# Designing a minibinder against a bacterial RidA family protein

The target is a bacterial RidA family protein: MEKQSVKAVSTKEAPAAIGPYSQGVVAGDFLFISGQLALDPKSGEFIDGDITAMTRQVIRNVKAIAQSAGGDLDKVVKTTLYLADMGDFGAVNEVYAQYFKGVLPARAVVQAAALPKGGRIEMEAIVKLT

The starting binder is: MSEEELEKKAKELSERIKELGVKINYDVLKTMKNGKTMYEASVTYKPKGGPVKAVIVEAPTKKEALEKLVKMIEEILKKMEEKAKALQ

Here is the predicted structure of the unmutated complex.
Amino acid sequence: MEKQSVKAVSTKEAPAAIGPYSQGVVAGDFLFISGQLALDPKSGEFIDGDITAMTRQVIRNVKAIAQSAGGDLDKVVKTTLYLADMGDFGAVNEVYAQYFKGVLPARAVVQAAALPKGGRIEMEAIVKLT
Amino acid sequence: MSEEELEKKAKELSERIKELGVKINYDVLKTMKNGKTMYEASVTYKPKGGPVKAVIVEAPTKKEALEKLVKMIEEILKKMEEKAKALQ
Repeated sequence: MEKQSVKAVSTKEAPAAIGPYSQGVVAGDFLFISGQLALDPKSGEFIDGDITAMTRQVIRNVKAIAQSAGGDLDKVVKTTLYLADMGDFGAVNEVYAQYFKGVLPARAVVQAAALPKGGRIEMEAIVKLT
Repeated sequence: MSEEELEKKAKELSERIKELGVKINYDVLKTMKNGKTMYEASVTYKPKGGPVKAVIVEAPTKKEALEKLVKMIEEILKKMEEKAKALQ
């Protein structure tokens, strides 16, 4: 009897996957969330606003995917932030600190040469569901 | 105040803050907590010559989130006006 240990996750509360990827994938006890851009979940377009508004939207998209699998931000164990400009890190970090509390996720922050769709910030995350 | 009046008030206060040279943005958006609808009120601002600051709070209704938003922006405006006066 075969065991199914890998399952795609999808929710309308986060931007639709418009390519060969899932919003998230559950494997064992972990959910792997695809890199999120500051896209409106309904329109799929970038929200209006500055880097702080974009950071809020990115984290809200991660949260929605985590919740669709029975988790939430408090179960995120790893984040990776990709910035178009490291000069934005202070503002990004100020917003980030409002969402991640308690046992803080392990984190990397990297400046990328480019992000998809010309984005300024992207976040991927790993959630421990159990 | 109604939600519309609160939204107008937040905009008016934020414009007064911008007139002091302070960058500010804010919103109220629907979110979820424990399977229940919640509303997140957030403000970010950058005082002239200072670091970005952020405040985010939640409330169970949009009206309550807007009330908290207006209060946060009022407190920011008061602090920025006091700072501007002290520099005269």

Every structure and binding outcome here is a computer prediction rather than a measurement.

## Binder strands 2 and 3

Q: Binder T44, on strand 2, rests against target T52 and hydrogen-bonds to it. Would T44D outcompete the starting design, our baseline?

A: No, it is predicted to lose. The variant has no reliable placement on the target. Aspartate probably cannot replace threonine's combination of hydroxyl and methyl.

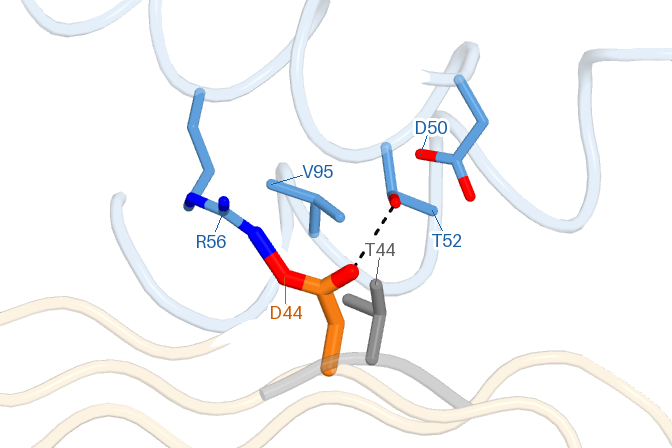
T44D near target T52 and R56, with the old side chain gray, the new one orange and target residues blue. Here and below, any dashes link polar atoms that lie close in one sampled model; the text counts only contacts that most of the models share.

Q: Binder I56, on strand 3, touches target R56, Q98 and Y99, with a backbone hydrogen bond to Q98. Does I56F send binding up, down or leave it flat?

A: About flat, by prediction, so the baseline stays. The binder sits differently, with F56 against target A53 and R56, perhaps trading one packing arrangement for a comparable one.

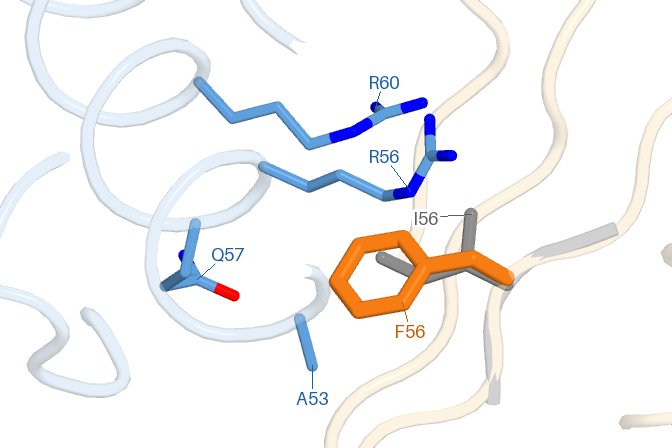
I56F near target A53 and R56, with the old binder overlaid on the new pose.

Q: Binder A54, also on strand 3, nestles against target E94 and V95. Does A54W bind more or less avidly?

A: Far less avidly, the prediction says. No dependable complex emerges, and the bulky indole likely lacks room against the target helix.

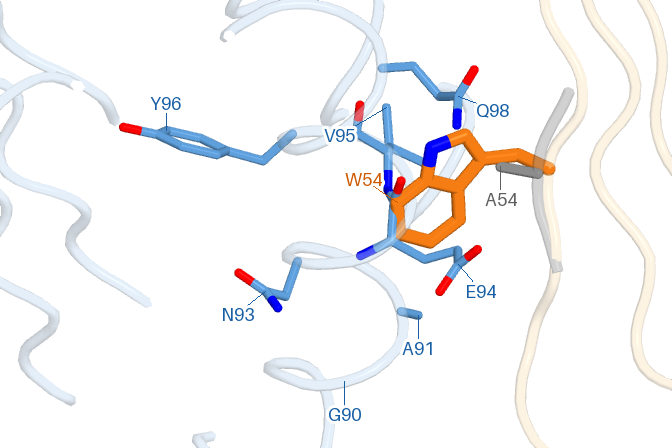
A54W overlaid on the baseline pose, near target E94, V95 and Q98.

## The target's basic helix and the surface around V95

Q: Binder D27, on strand 1, forms salt bridges with target R56 and R60. Will the target be held less tightly after D27K?

A: Yes, much less tightly, as modelled. The docking becomes uncertain, presumably because lysine removes the negative charge both arginines pair with and adds repulsion.

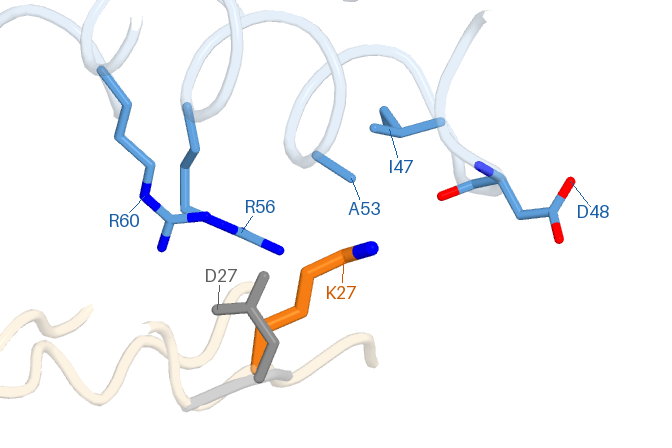
D27K overlaid on the baseline pose, near target R56 and R60.

Q: Is A54L, replacing the binder alanine against target E94 and V95, an upgrade?

A: No, it is a large predicted downgrade, with no trustworthy pose. Leucine is hydrophobic, but seems too big for this spot.

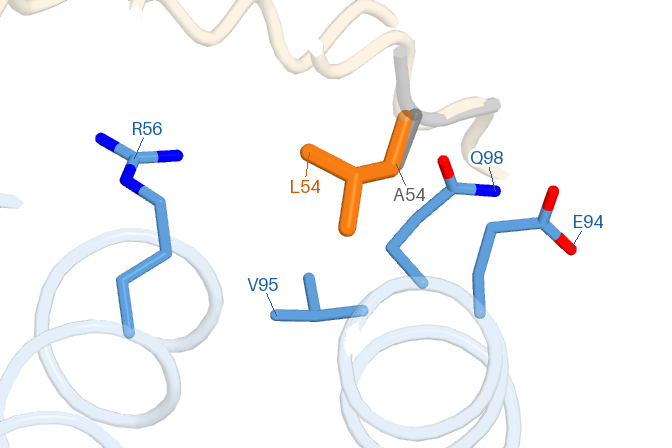
A54L overlaid on the baseline pose, near target E94, V95 and Q98.

Q: Would A54T, a smaller change to that same contact with target E94 and V95, outcompete the baseline?

A: No, it is expected to lose heavily. Its placement is unresolved, which suggests that even a short branched side chain spoils the close fit.

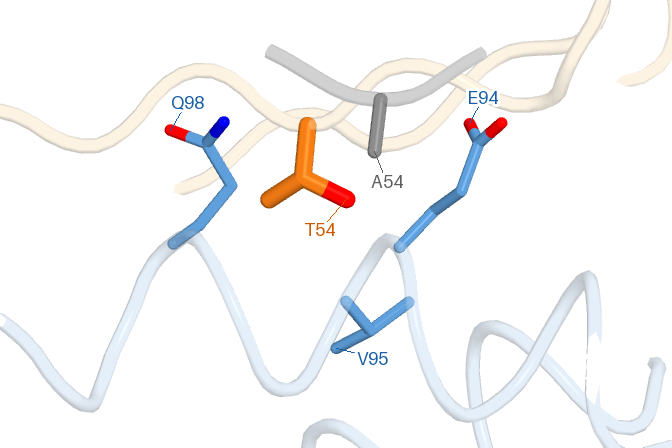
A54T beside target E94, V95 and Q98.

Q: Binder N25, on strand 1, hydrogen-bonds to target D50, T52 and R56. Up, down or flat: what does N25Y do to binding?

A: Predicted binding goes sharply down, and no clear pose remains. Asparagine's compact amide both donates and accepts hydrogen bonds, in a geometry tyrosine probably cannot copy.

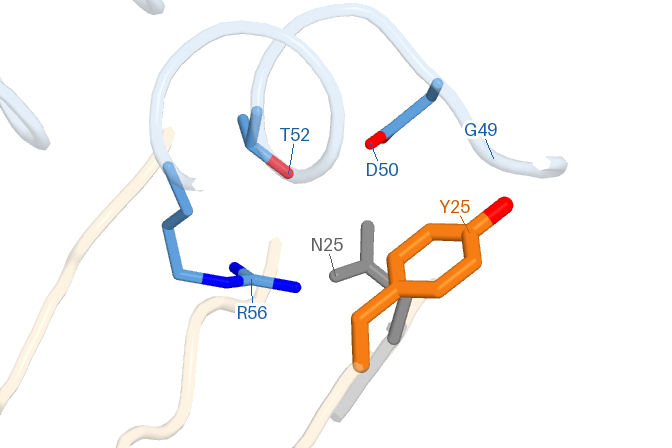
N25Y beside target D50, T52 and R56.

Q: D27N puts an amide in place of the binder carboxylate that pairs with target R56 and R60. Is binding more or less avid?

A: Much less avid, as computed, and the binder finds no convincing position. Since the shape hardly changes, the negative charge appears to be what matters.

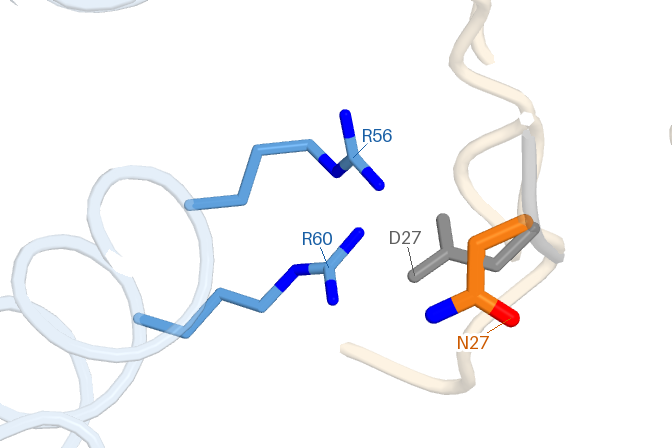
D27N overlaid on the baseline pose, near target R56 and R60.

Q: Binder T31, on strand 1, hydrogen-bonds to target K63. Will T31I loosen the grip?

A: Yes, the predicted grip is far looser. The new contacts cannot be assigned, but isoleucine has no oxygen to offer the lysine, a likely cause.

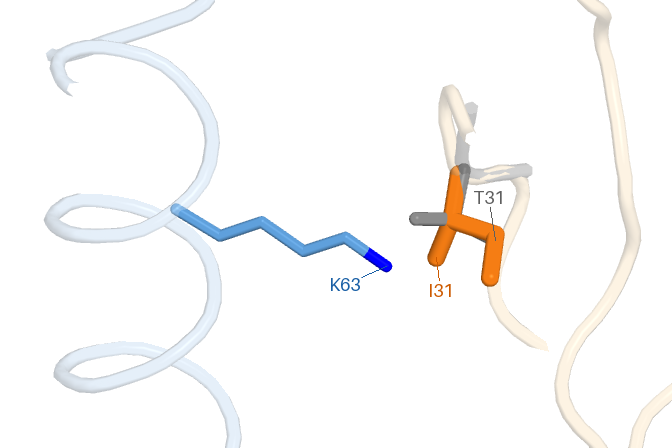
T31I overlaid on the baseline pose, near target K63.

Q: Binder E40, on strand 2, forms a salt bridge with target R60 and both touches and hydrogen-bonds to target Y99. Is E40D an upgrade?

A: No, it is a predicted downgrade, with a doubtful pose. Aspartate keeps the charge but may be too short to reach both partners.

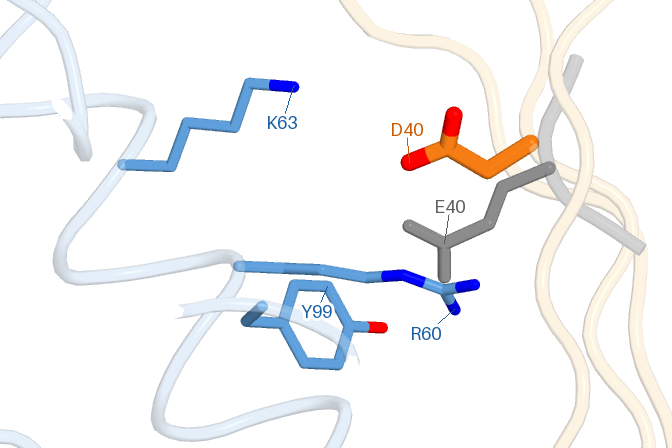
E40D beside target R60, K63 and Y99.

Q: A54G removes the binder methyl that meets target E94 and V95. Would this variant outcompete the baseline?

A: No, it is predicted to fall far behind, without a settled pose. Glycine gives up packing and may loosen the strand, so alanine seems closely matched to the space.

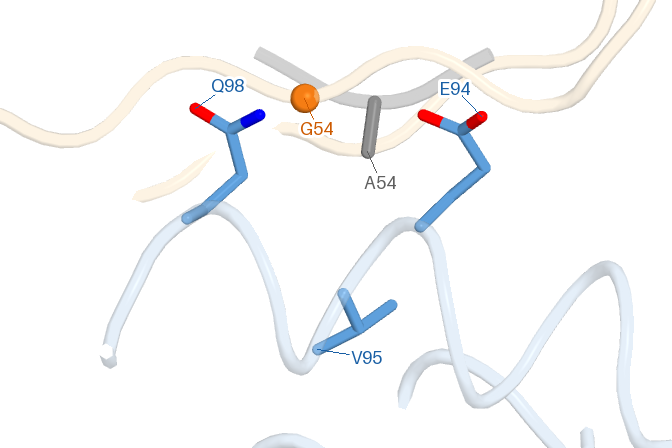
A54G beside target E94, V95 and Q98.

## Around target R56 and R60

Q: Binder L29, on strand 1, leans on target R60. Up, down or flat: how does L29P affect binding?

A: Up, by a large predicted margin, and this step sets the new baseline. P29 still lies against target R60, so the contacts do not explain the gain. A more compact side chain may fit better.

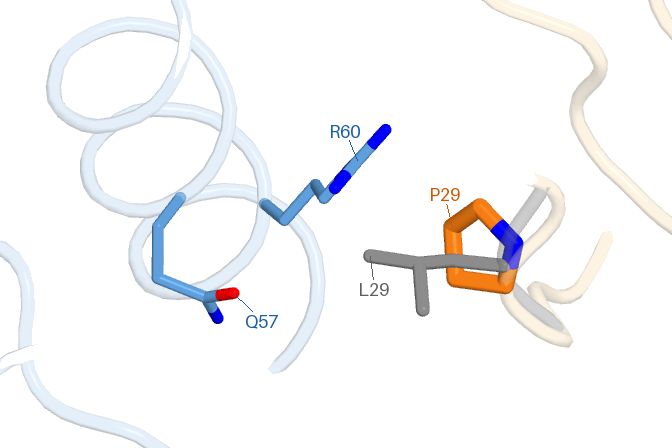
L29P beside target Q57 and R60.

Q: N25Q lengthens the binder side chain that hydrogen-bonds to target D50, T52 and R56. Does it bind more or less avidly than the P29 baseline?

A: Far less avidly, by prediction. No reliable arrangement appears even though the amide is kept, suggesting that this network needs asparagine's exact reach.

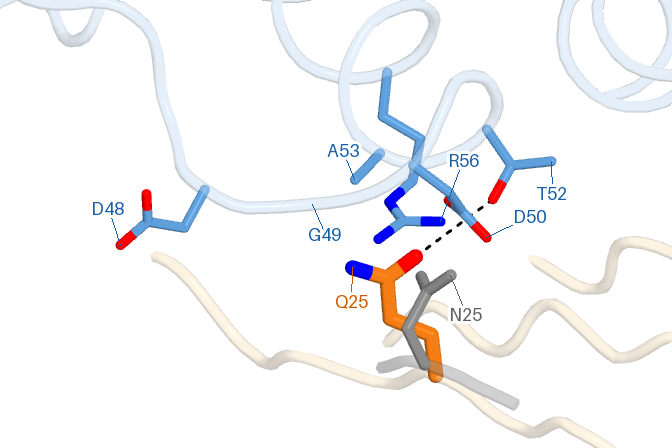
N25Q beside target D50, T52 and R56.

Q: In this baseline, binder S42 on strand 2 hydrogen-bonds to target R56 and R60 and presses against R56. Will the target be bound less tightly after S42A?

A: No, more tightly, as modelled, and A42 joins P29 in the baseline. Alanine keeps the packing against target R56 without those hydrogen bonds. Perhaps they did not repay the cost of stripping water from the hydroxyl.

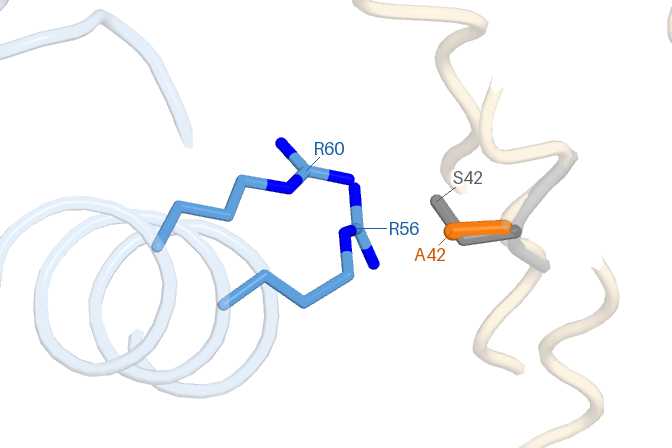
S42A beside target R56 and R60.

Q: With P29 and A42 in place, binder E40 still engages target R60 and Y99. Is E40D an upgrade in this setting?

A: No, it is a steep computed downgrade. D40 retains the salt bridge to target R60 but loses both the hydrogen bond and the packing with target Y99. That points to glutamate's length mattering even when charge is preserved.

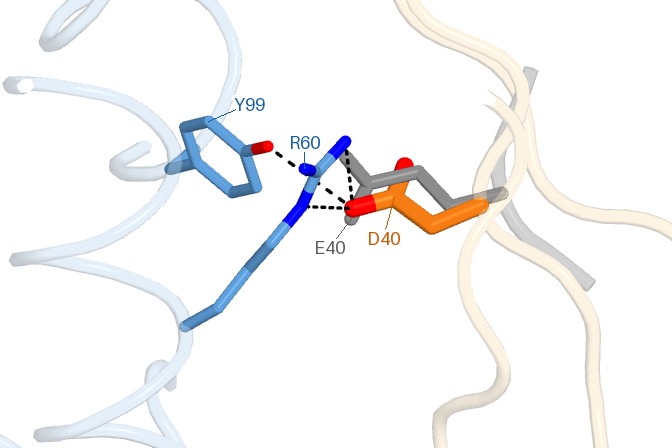
E40D beside target R60 and Y99.

## Along the target helix from R56 to K63

Q: Binder P29 sits against target R60. Would P29V outcompete the baseline?

A: Yes, it is predicted to win, and V29 is carried forward with A42. Valine touches the same arginine. It plausibly keeps a compact nonpolar contact while suiting a strand better than proline does.

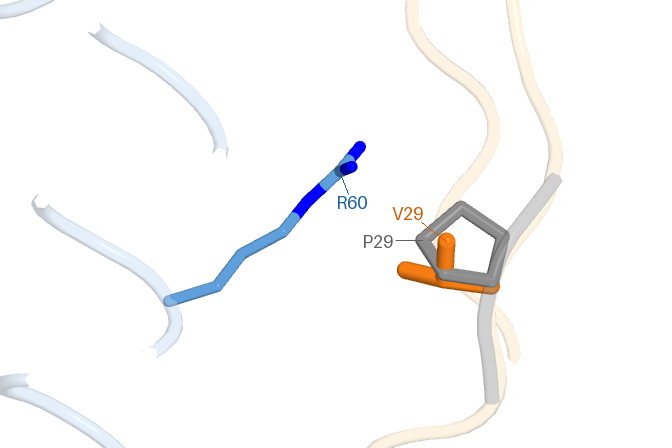
P29V beside target R60.

Q: T31Q puts a longer polar side chain where the binder's threonine hydrogen-bonds to target K63. Is binding up, down or flat?

A: Down, in the prediction. Q31 still bonds to target K63, but binder I56 loses its backbone hydrogen bond to target Q98. Accommodating the longer side chain may shift the sheet.

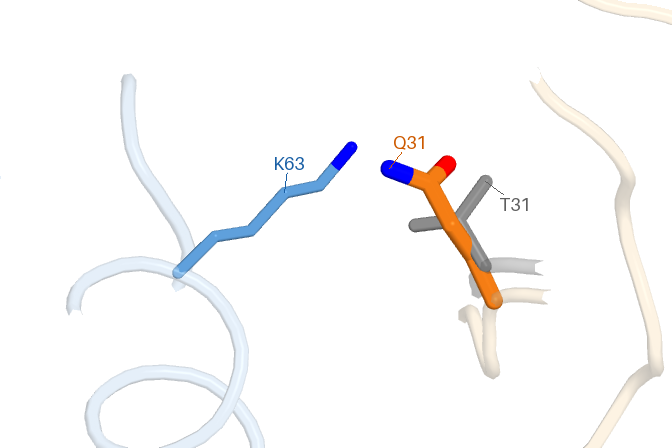
T31Q beside target K63.

Q: Binder A42 rests on target R56. Does A42E bind more or less avidly than the baseline?

A: Far less avidly, as computed, with no credible pose. Although the nearby target arginines offer opposite charge, glutamate probably crowds the site and may repel binder D27 and E40.

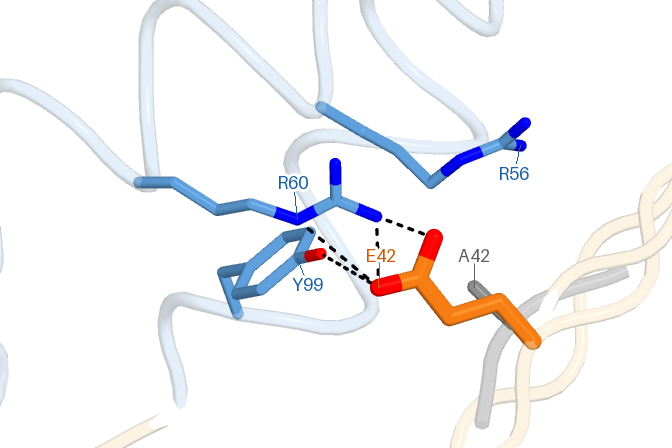
A42E beside target R56, R60 and Y99.

## The whole interface

The best design in the series carries the substitutions L29V and S42A, and is predicted to bind far better than the start: MSEEELEKKAKELSERIKELGVKINYDVVKTMKNGKTMYEAAVTYKPKGGPVKAVIVEAPTKKEALEKLVKMIEEILKKMEEKAKALQ

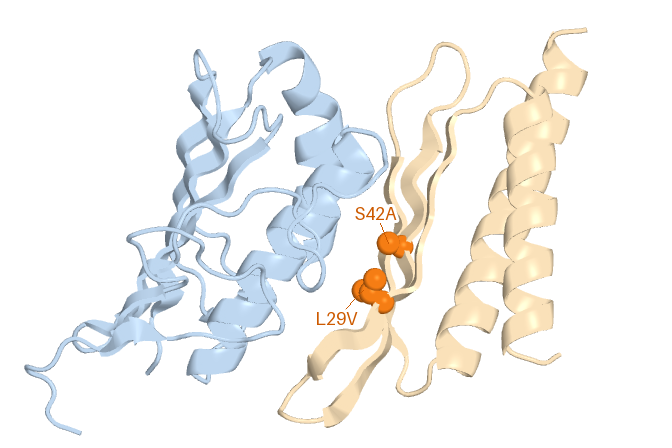
The final complex, with the target pale blue, the binder pale orange and the side chains of L29V and S42A as orange spheres.

The predictions favor a binder sheet whose polar side chains match the target in both chemistry and reach. That means asparagine at binder position 25 for target D50, T52 and R56, and negatively charged aspartate at 27 for target R56 and R60. It also means threonine at binder position 31 for target K63, glutamate at 40 to span target R60 and Y99, and threonine at 44 for target T52.

Among these, the predictions favor compact nonpolar residues: valine at binder position 29 against target R60, alanine at 42 against target R56, and alanine at 54 against target V95. Binder I56 meets target Q98 and Y99, though phenylalanine does about as well in another pose. Binder M32, V52 and E58 contact target Q67, A91 and K63 respectively, but no step tests them.

The predictions disfavor neutralizing or reversing the charge at binder position 27, shortening 40, lengthening 25 or 31, removing the hydroxyl at 31, placing an acid at 42 or 44, and making 54 either larger or smaller than alanine.